Designing a minibinder against a Limnospira DUF928 protein

A tryptophan on a beta strand marks one end of this binding site, which extends across neighboring loops and helices of a DUF928 domain-containing protein from Limnospira.

Target sequence: MTALVPTQNWGYTLSAHPKFWFYLTASKDSSWSAEFELQDPRKNRLVEFSLTVNPGLIAVTLPEDIYLEETETNYYWRLSIICEPSDRTGDLVVRGEVLKRELDQDLQAQIRDKSGRDLALVYAANSIWFDLLTLVMKFREEQPDNPIYREDWQELLGAIDLPKSIIENGEL

Starting binder, a 74-residue minibinder: MVDIDKVFSEFEKEIKEIEKGSDKESLERALKLRDRFKKFVENNDIPEENRSRMLRIAIKQMVLINRLEKELKR

The two are predicted to dock like this:
């Protein structure tokens, strides 16, 4: 299982509710039990919840009452795929970090009146990974046959050195 | 008109050169390169066929800067 996050599994967001994206490689068309955990910068658990996931692209969203705040140090996230319910030592685990950046006046000015692919470029130029990935995913979901958005997706994954199999099969 | 493909190739090459380092000077060069790239794309009309490559370059710069920042976090 791979998190769709740059090398070292961390990045910035402007959102209090970023989406966390993963890719689950499996040969079976079956659902899996998973657990997602978020910890604050002091390693206190903010939330842990169960979800059912399928092979392919996985999006995890926080409950509505759980918020990231702007902090000097990162929040910590973890996704665990439960392979053997009776033996949790066999879980597939991926973990990483996220930092909610301040939306200062300069960044507001860059974002103002931007939408679509222009907004994606502003996010990329300011290291706002999670929002960028979610926006590029939204393009793909809204127009799955659009070759321009497919190319954006392919270039995004190639830029973070993900395998071509994820690039070509991430159409789920 | 500016030759977008040549300019983008120059940015990609410089990213690869900066990737070889892991010190404060590498980070400073990466930040300056990002500023140069932002100015270039702000001052030029980038054709539609080049916009996905433009996104790739922006993301490559982000990845480089994030790595250098993490490695220098002391």
């Amino acid at each position: 299982m791979t998190a769709l996050v740059p090398t070292q599994n961390w990045g910035y967001t402007l959102s209090a509710h970023p989406k966390f994206w993963f890719y689950l490689t499996a040969s079976k068309d079956s659902s899996w039990s998973a657990e997602f955990e978020l910890q604050d910068p002091r390693k206190n658990r903010l939330v842990e919840f169960s979800l059912t996931v399928n092979p392919g692209l996985i999006a995890v969203t926080l409950p509505e009452d759980i918020y990231l705040e702007e902090t000097e140090t990162n929040y910590y996230w973890r996704l665990s795929i439960i392979c053997e319910p009776s033996d949790r030592t066999g879980d597939l685990v991926v973990r990483g970090e996220v930092l909610k950046r301040e939306l200062d006046q300069d960044l507001q000015a860059q974002i103002r009146d931007k939408s679509g692919r222009d907004l994606a470029l502003v996010y990329a130029a300011n290291s706002i990974w999670f929002d960028l990935l979610t926006l590029v995913m939204k393009f793909r979901e809204e127009q799955p046959d659009n070759p321009i958005y497919r190319e954006d997706w392919q270039e995004l994954l190639g830029a973070i050195d993900l395998p071509k199999s994820i690039i070509e099969n991430g159409e789920l | 008109m500016v030759d977008i493909d040549k300019v983008f190739s120059e940015f990609e090459k410089e990213i690869k050169e900066i990737e070889k380092g892991s010190d404060k000077e590498s980070l400073e060069r990466a930040l300056k390169l990002r500023d140069r790239f932002k100015k270039f794309v702000e001052n030029n009309d980038i054709p539609e066929e080049n916009r996905s490559r433009m996104l790739r370059i922006a993301i490559k710069q982000m990845v480089l800067i994030n790595r250098l920042e993490k490695e220098l976090k002391r």

Every structure and every effect on binding described here is computed, not measured. Replacements are always in the binder and are judged against the working design, the best so far. Binder positions 34 and 38 lie on helix 2, and the other replaced positions lie on helix 3 unless noted.

1. Binder E48 forms a salt bridge with target R117. With E48D, is predicted binding tightened or loosened? Seemingly neither, so the starting design stays. The shorter aspartate hardly reaches R117, suggesting that this bridge contributes little.

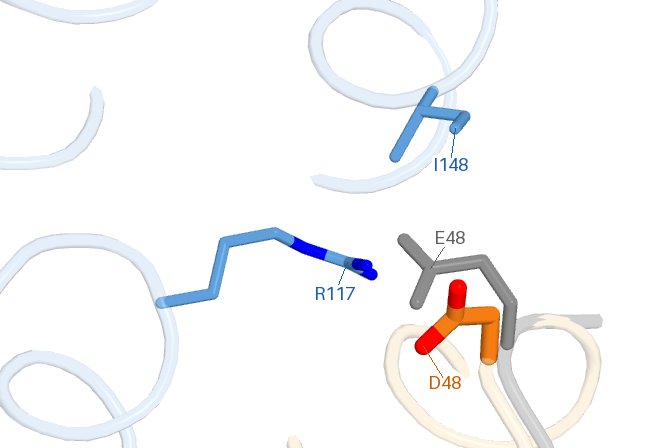
E48D near R117 and I148, with the old side chain gray, the new one orange and target residues blue. Each close-up shows one of several predicted models, with close polar atoms joined by dashes; the text goes by what most predictions agree on, which may be fewer bonds.

2. Binder K38 rests against target A125. Would swapping in K38I improve the working design? Yes, a predicted improvement, and it is carried forward. Isoleucine keeps the contact, while binder R34 gains a hydrogen bond to the A125 backbone and binder K60 pairs with target D161. A nonpolar side chain probably suits the small alanine surface better.

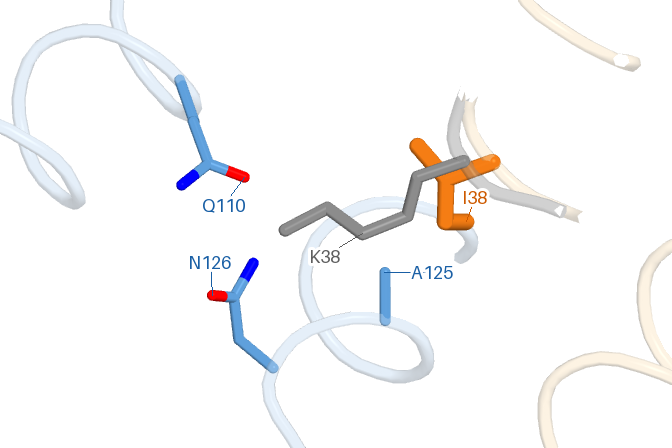
K38I with target Q110, A125 and N126.

3. Binder R34 hydrogen-bonds to target A125 and S127, L55 lies against target A120 and D152, and R67 and E69 graze the target. Will R34K/L55Q/R67I/E69Q let the binder engage more strongly? No, far less strongly in the prediction, and the set is dropped. K34 loses the hydrogen bonds, Q55 trades packing for a bond to the D152 backbone, and I67 and Q69 remain marginal. Either loss could be responsible.

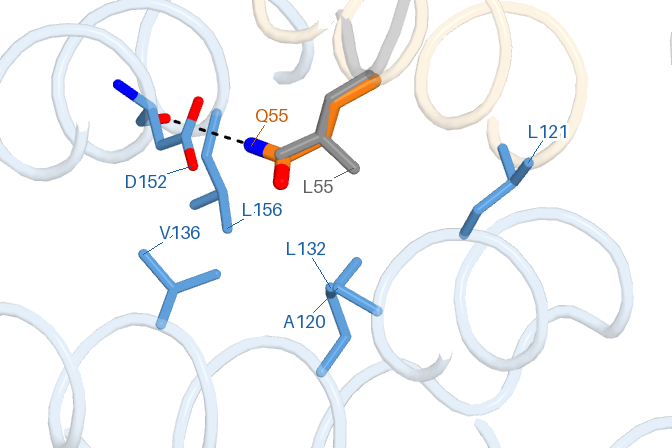
L55Q with target A120, L121, L132, D152 and L156.

4. Binder R56 forms a salt bridge with target E155, while N66 touches target W10 and hydrogen-bonds to S127. With R56E/N66L, is predicted binding tightened or loosened? Tightened, by the look of it, and both join the working design. L66 nestles against target P6, W10, G11, Y12 and S127. That broader packing plausibly outweighs placing E56 beside the like-charged E155, though the two replacements are not separated.

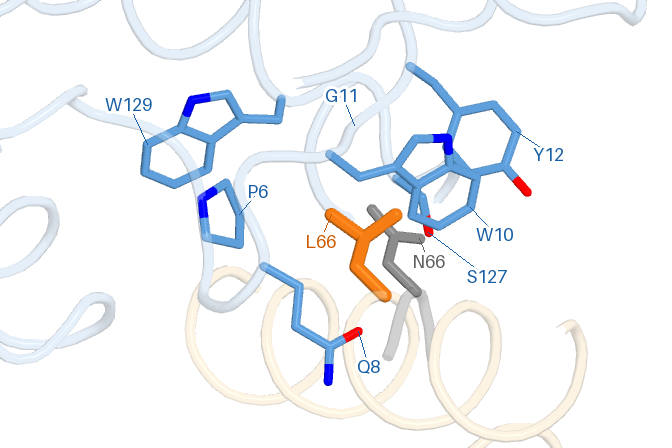
N66L with target P6, W10, G11, Y12 and S127.

5. Binder E56 sits against target E155, while E69 touches target W10 and hydrogen-bonds to Y12. Would the E56N/E69W variant be an improvement? No, it is predicted to be a lateral change and is not kept. N56 hydrogen-bonds to E155, while W69 touches W10 but loses the Y12 bond. Gains and losses may cancel.

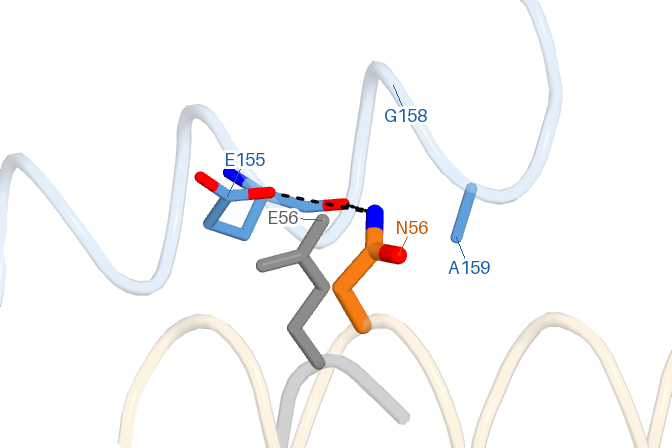
E56N with target E155, G158 and A159.

6. Binder R34 hydrogen-bonds to target S127 and the backbone of A124 and A125, while A58 only brushes target L121 and A124. Will R34E/A58L strengthen engagement? No, predicted binding is weaker, and the pair is dropped. L58 adds packing against L121, A124 and A125, but E34 loses the hydrogen bonds. Glutamate cannot donate to backbone carbonyls, which may explain the result, as may crowding by leucine.

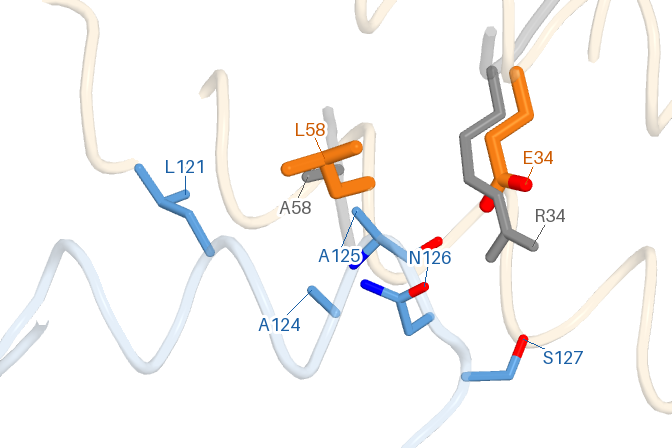
R34E/A58L with target L121, A124, A125 and S127.

7. Besides R34 and its hydrogen bonds, the binder has M62 against target A124, S127, W129 and L132, V63 against P6 and W129, and K73 skimming W10 and Y12. With R34Q/M62N/V63A/K73Y, is predicted binding tightened or loosened? Greatly loosened, so the working design stands. No reliable bound arrangement emerges, leaving no contacts to read. Shrinking both nonpolar side chains beside W129 is a plausible cause.

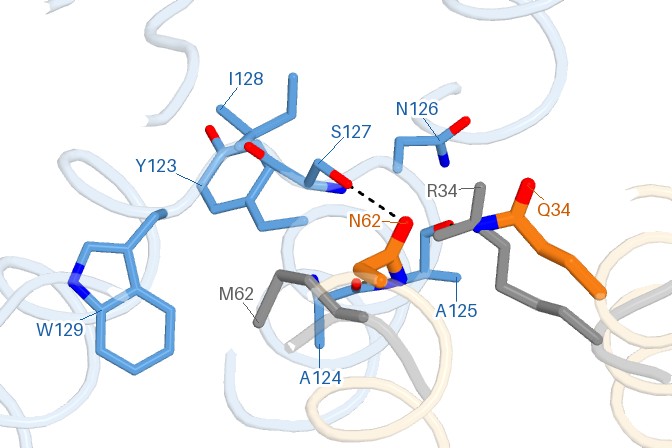
M62N/R34Q with target A124, A125, S127 and W129.

8. Binder K73 makes only glancing contact with target W10 and Y12. Would K73R improve the working design? No, the predicted change is lateral and is not adopted. Arginine just reaches target E97, apparently too weak a contact to matter.

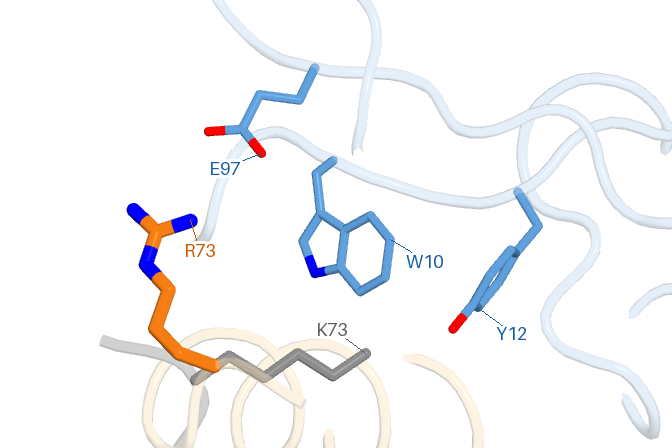
K73R with target W10, Y12 and E97.

9. Binder R34 bonds around target A125, M62 lies against W129, K70 touches Q8 and W10 and pairs with E97, and E71 grazes Q8. Will R34K/M62K/K70F/E71P let the binder engage more strongly? No, far less strongly by prediction, and the set is discarded. The complex cannot be modelled with confidence. A charge in methionine's largely nonpolar niche and a proline in the helix are both suspects.

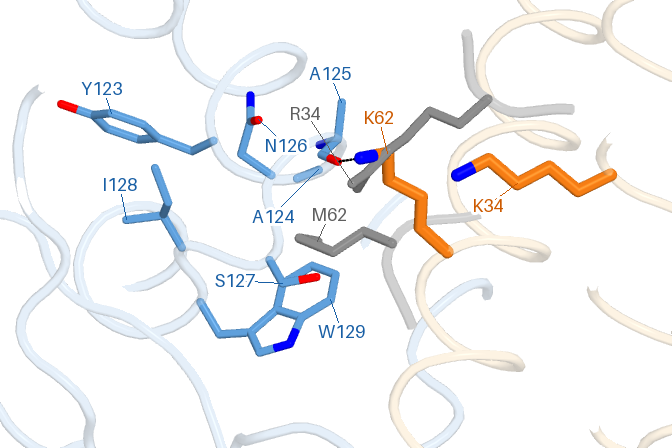
M62K/R34K with target A124, A125, S127 and W129.

10. Binder S52 hydrogen-bonds to target R117, which E48 now scarcely reaches, while R34 bonds around target A125 and K70 pairs with E97. With R34L/E48Q/S52D/K70L, is predicted binding tightened or loosened? Loosened by a wide margin, and nothing is kept. L34 touches A125 without hydrogen bonds, Q48 has no steady partner, and L70 retains only Q8. D52 approaches the like-charged target E151, so repulsion may compound the lost bonds.

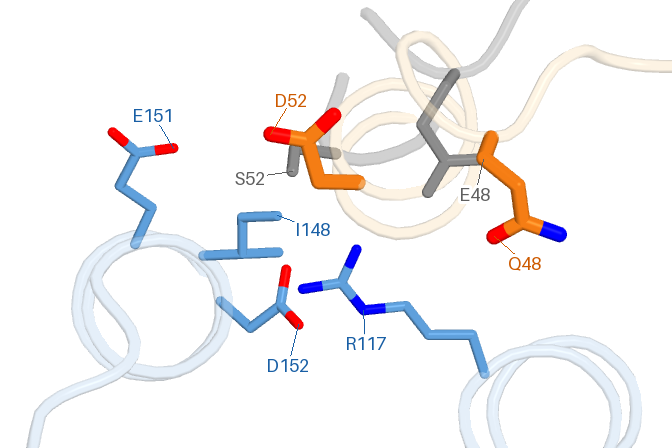
S52D/E48Q with target R117, E151 and D152.

11. Binder R34 hydrogen-bonds to target A124, A125 and S127. Would R34N alone be an improvement? No, it is a lateral change in the prediction, and arginine stays. Asparagine keeps just the bond to the A125 backbone, so a neutral donor seems sufficient and the positive charge dispensable.

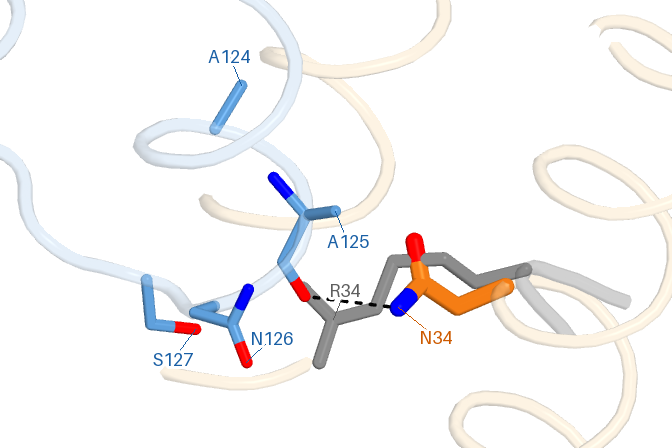
R34N with target A124, A125, N126 and S127.

12. Binder R34 bonds around target A125, M62 touches W129 and L132, R67 brushes Q8, and R74, in the terminal loop, has no steady partner. Will R34Y/M62Q/R67N/R74F strengthen engagement? No, modelled binding is much weaker, and the set is rejected. Y34 keeps the A125 bond, N67 bonds to target T7, and F74 finds no partner. Q62 bonds to A125 and S127 but leaves W129 and L132, while binder I38 and L55 also lose contacts. New hydrogen bonds apparently cannot repay the lost packing.

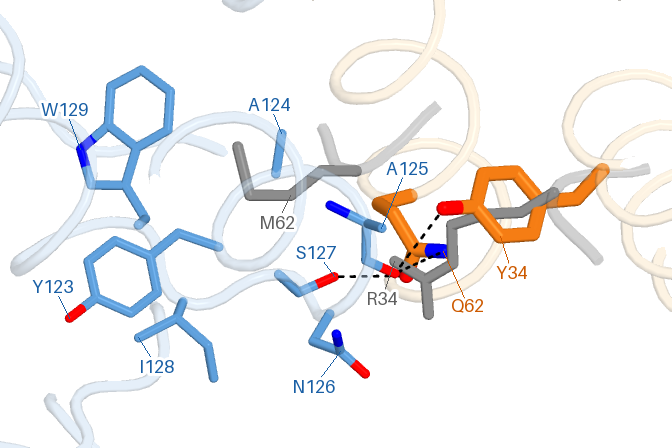
M62Q/R34Y with target A124, A125, S127 and W129.

13. Binder L66 covers the patch around target P6, W10 and Y12, while K70 touches Q8 and W10 and pairs with E97. With L66N/K70H, is predicted binding tightened or loosened? Sharply loosened, so the working design is unchanged. N66 retains only W10, and H70 gains a hydrogen bond to Q8 but loses E97. Stripping leucine from the aromatic patch is a likely cause, although histidine may contribute.

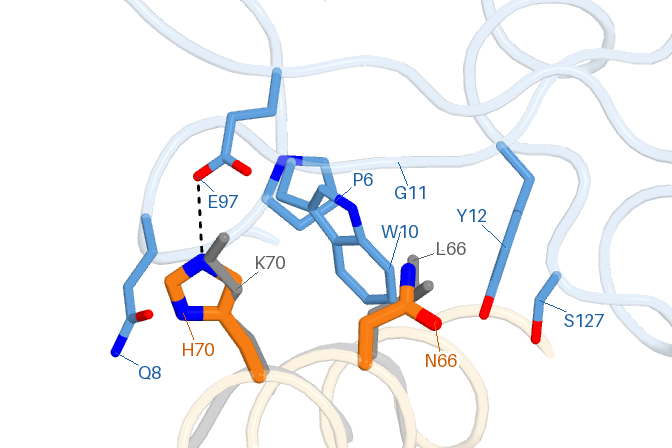
L66N/K70H with target P6, Q8, W10, Y12 and E97.

14. Binder R34 bonds around target A125, E56 sits beside E155, V63 touches P6 and W129, and K70 pairs with E97. Would R34Q/E56R/V63M/K70G improve the working design? Yes, a predicted improvement, and all four are carried forward. Q34 keeps bonds to A125 and S127, R56 pairs with target E151, and M63 extends its packing to target A159 and I160. G70 gives up the salt bridge, while binder R74 gains a bond to target Q8. Fuller packing and better-matched charge may both help, but neither is isolated.

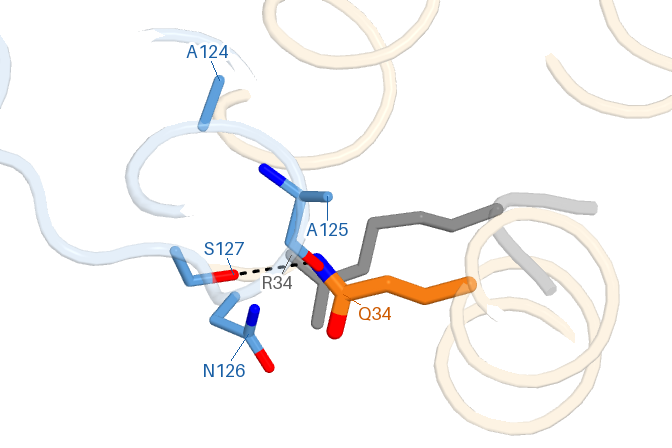
R34Q with target A124, A125, N126 and S127.

15. Binder M63 lies against target P6, W129, A159 and I160. Will M63Q let the binder engage more strongly? No, less strongly in the prediction, so methionine stays. Glutamine hydrogen-bonds to target T7, A159 and D161 but loses W129. This lone replacement suggests that nonpolar contact is worth more here than polar bonds.

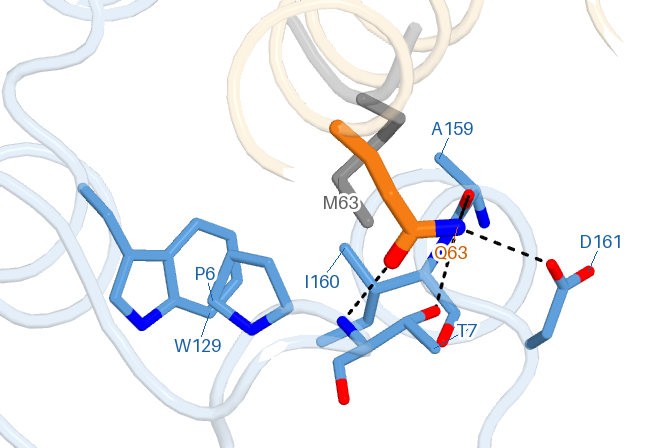
M63Q with target P6, T7, W129, A159, I160 and D161.

The best design overall comes from trial 14. It carries R34Q/K38I/V63M/N66L/K70G, with position 56 back at arginine. It is predicted to bind far better than the start, through a confidently modelled interface.

Final sequence: MVDIDKVFSEFEKEIKEIEKGSDKESLERALKLQDRFIKFVENNDIPEENRSRMLRIAIKQMMLILRLEGELKR

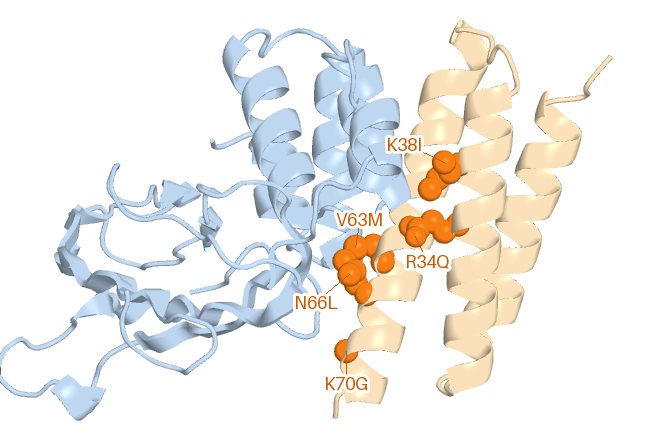
The final complex, with the target pale blue, the binder pale orange and side chains that differ from the start as orange spheres.

The predictions favor a nonpolar face on binder helix 3: M62 and M63 against target W129, L66 against P6, W10 and Y12, and L55 and I59 against L121 and L156. On helix 2, they favor isoleucine at 38 against target A125 and a hydrogen-bond donor at 34, such as glutamine, asparagine or arginine, facing the A125 backbone. Arginine at 56 complements the target's acidic E151 and E155, though other side chains are tolerated, and the salt bridges from 48 and 70 appear dispensable.

The predictions disfavor polar replacements at 55, 62, 63 and 66, even those that add hydrogen bonds, along with acidic residues at 34 or 52. Of these warnings, only the one at 63 rests on a replacement tested alone.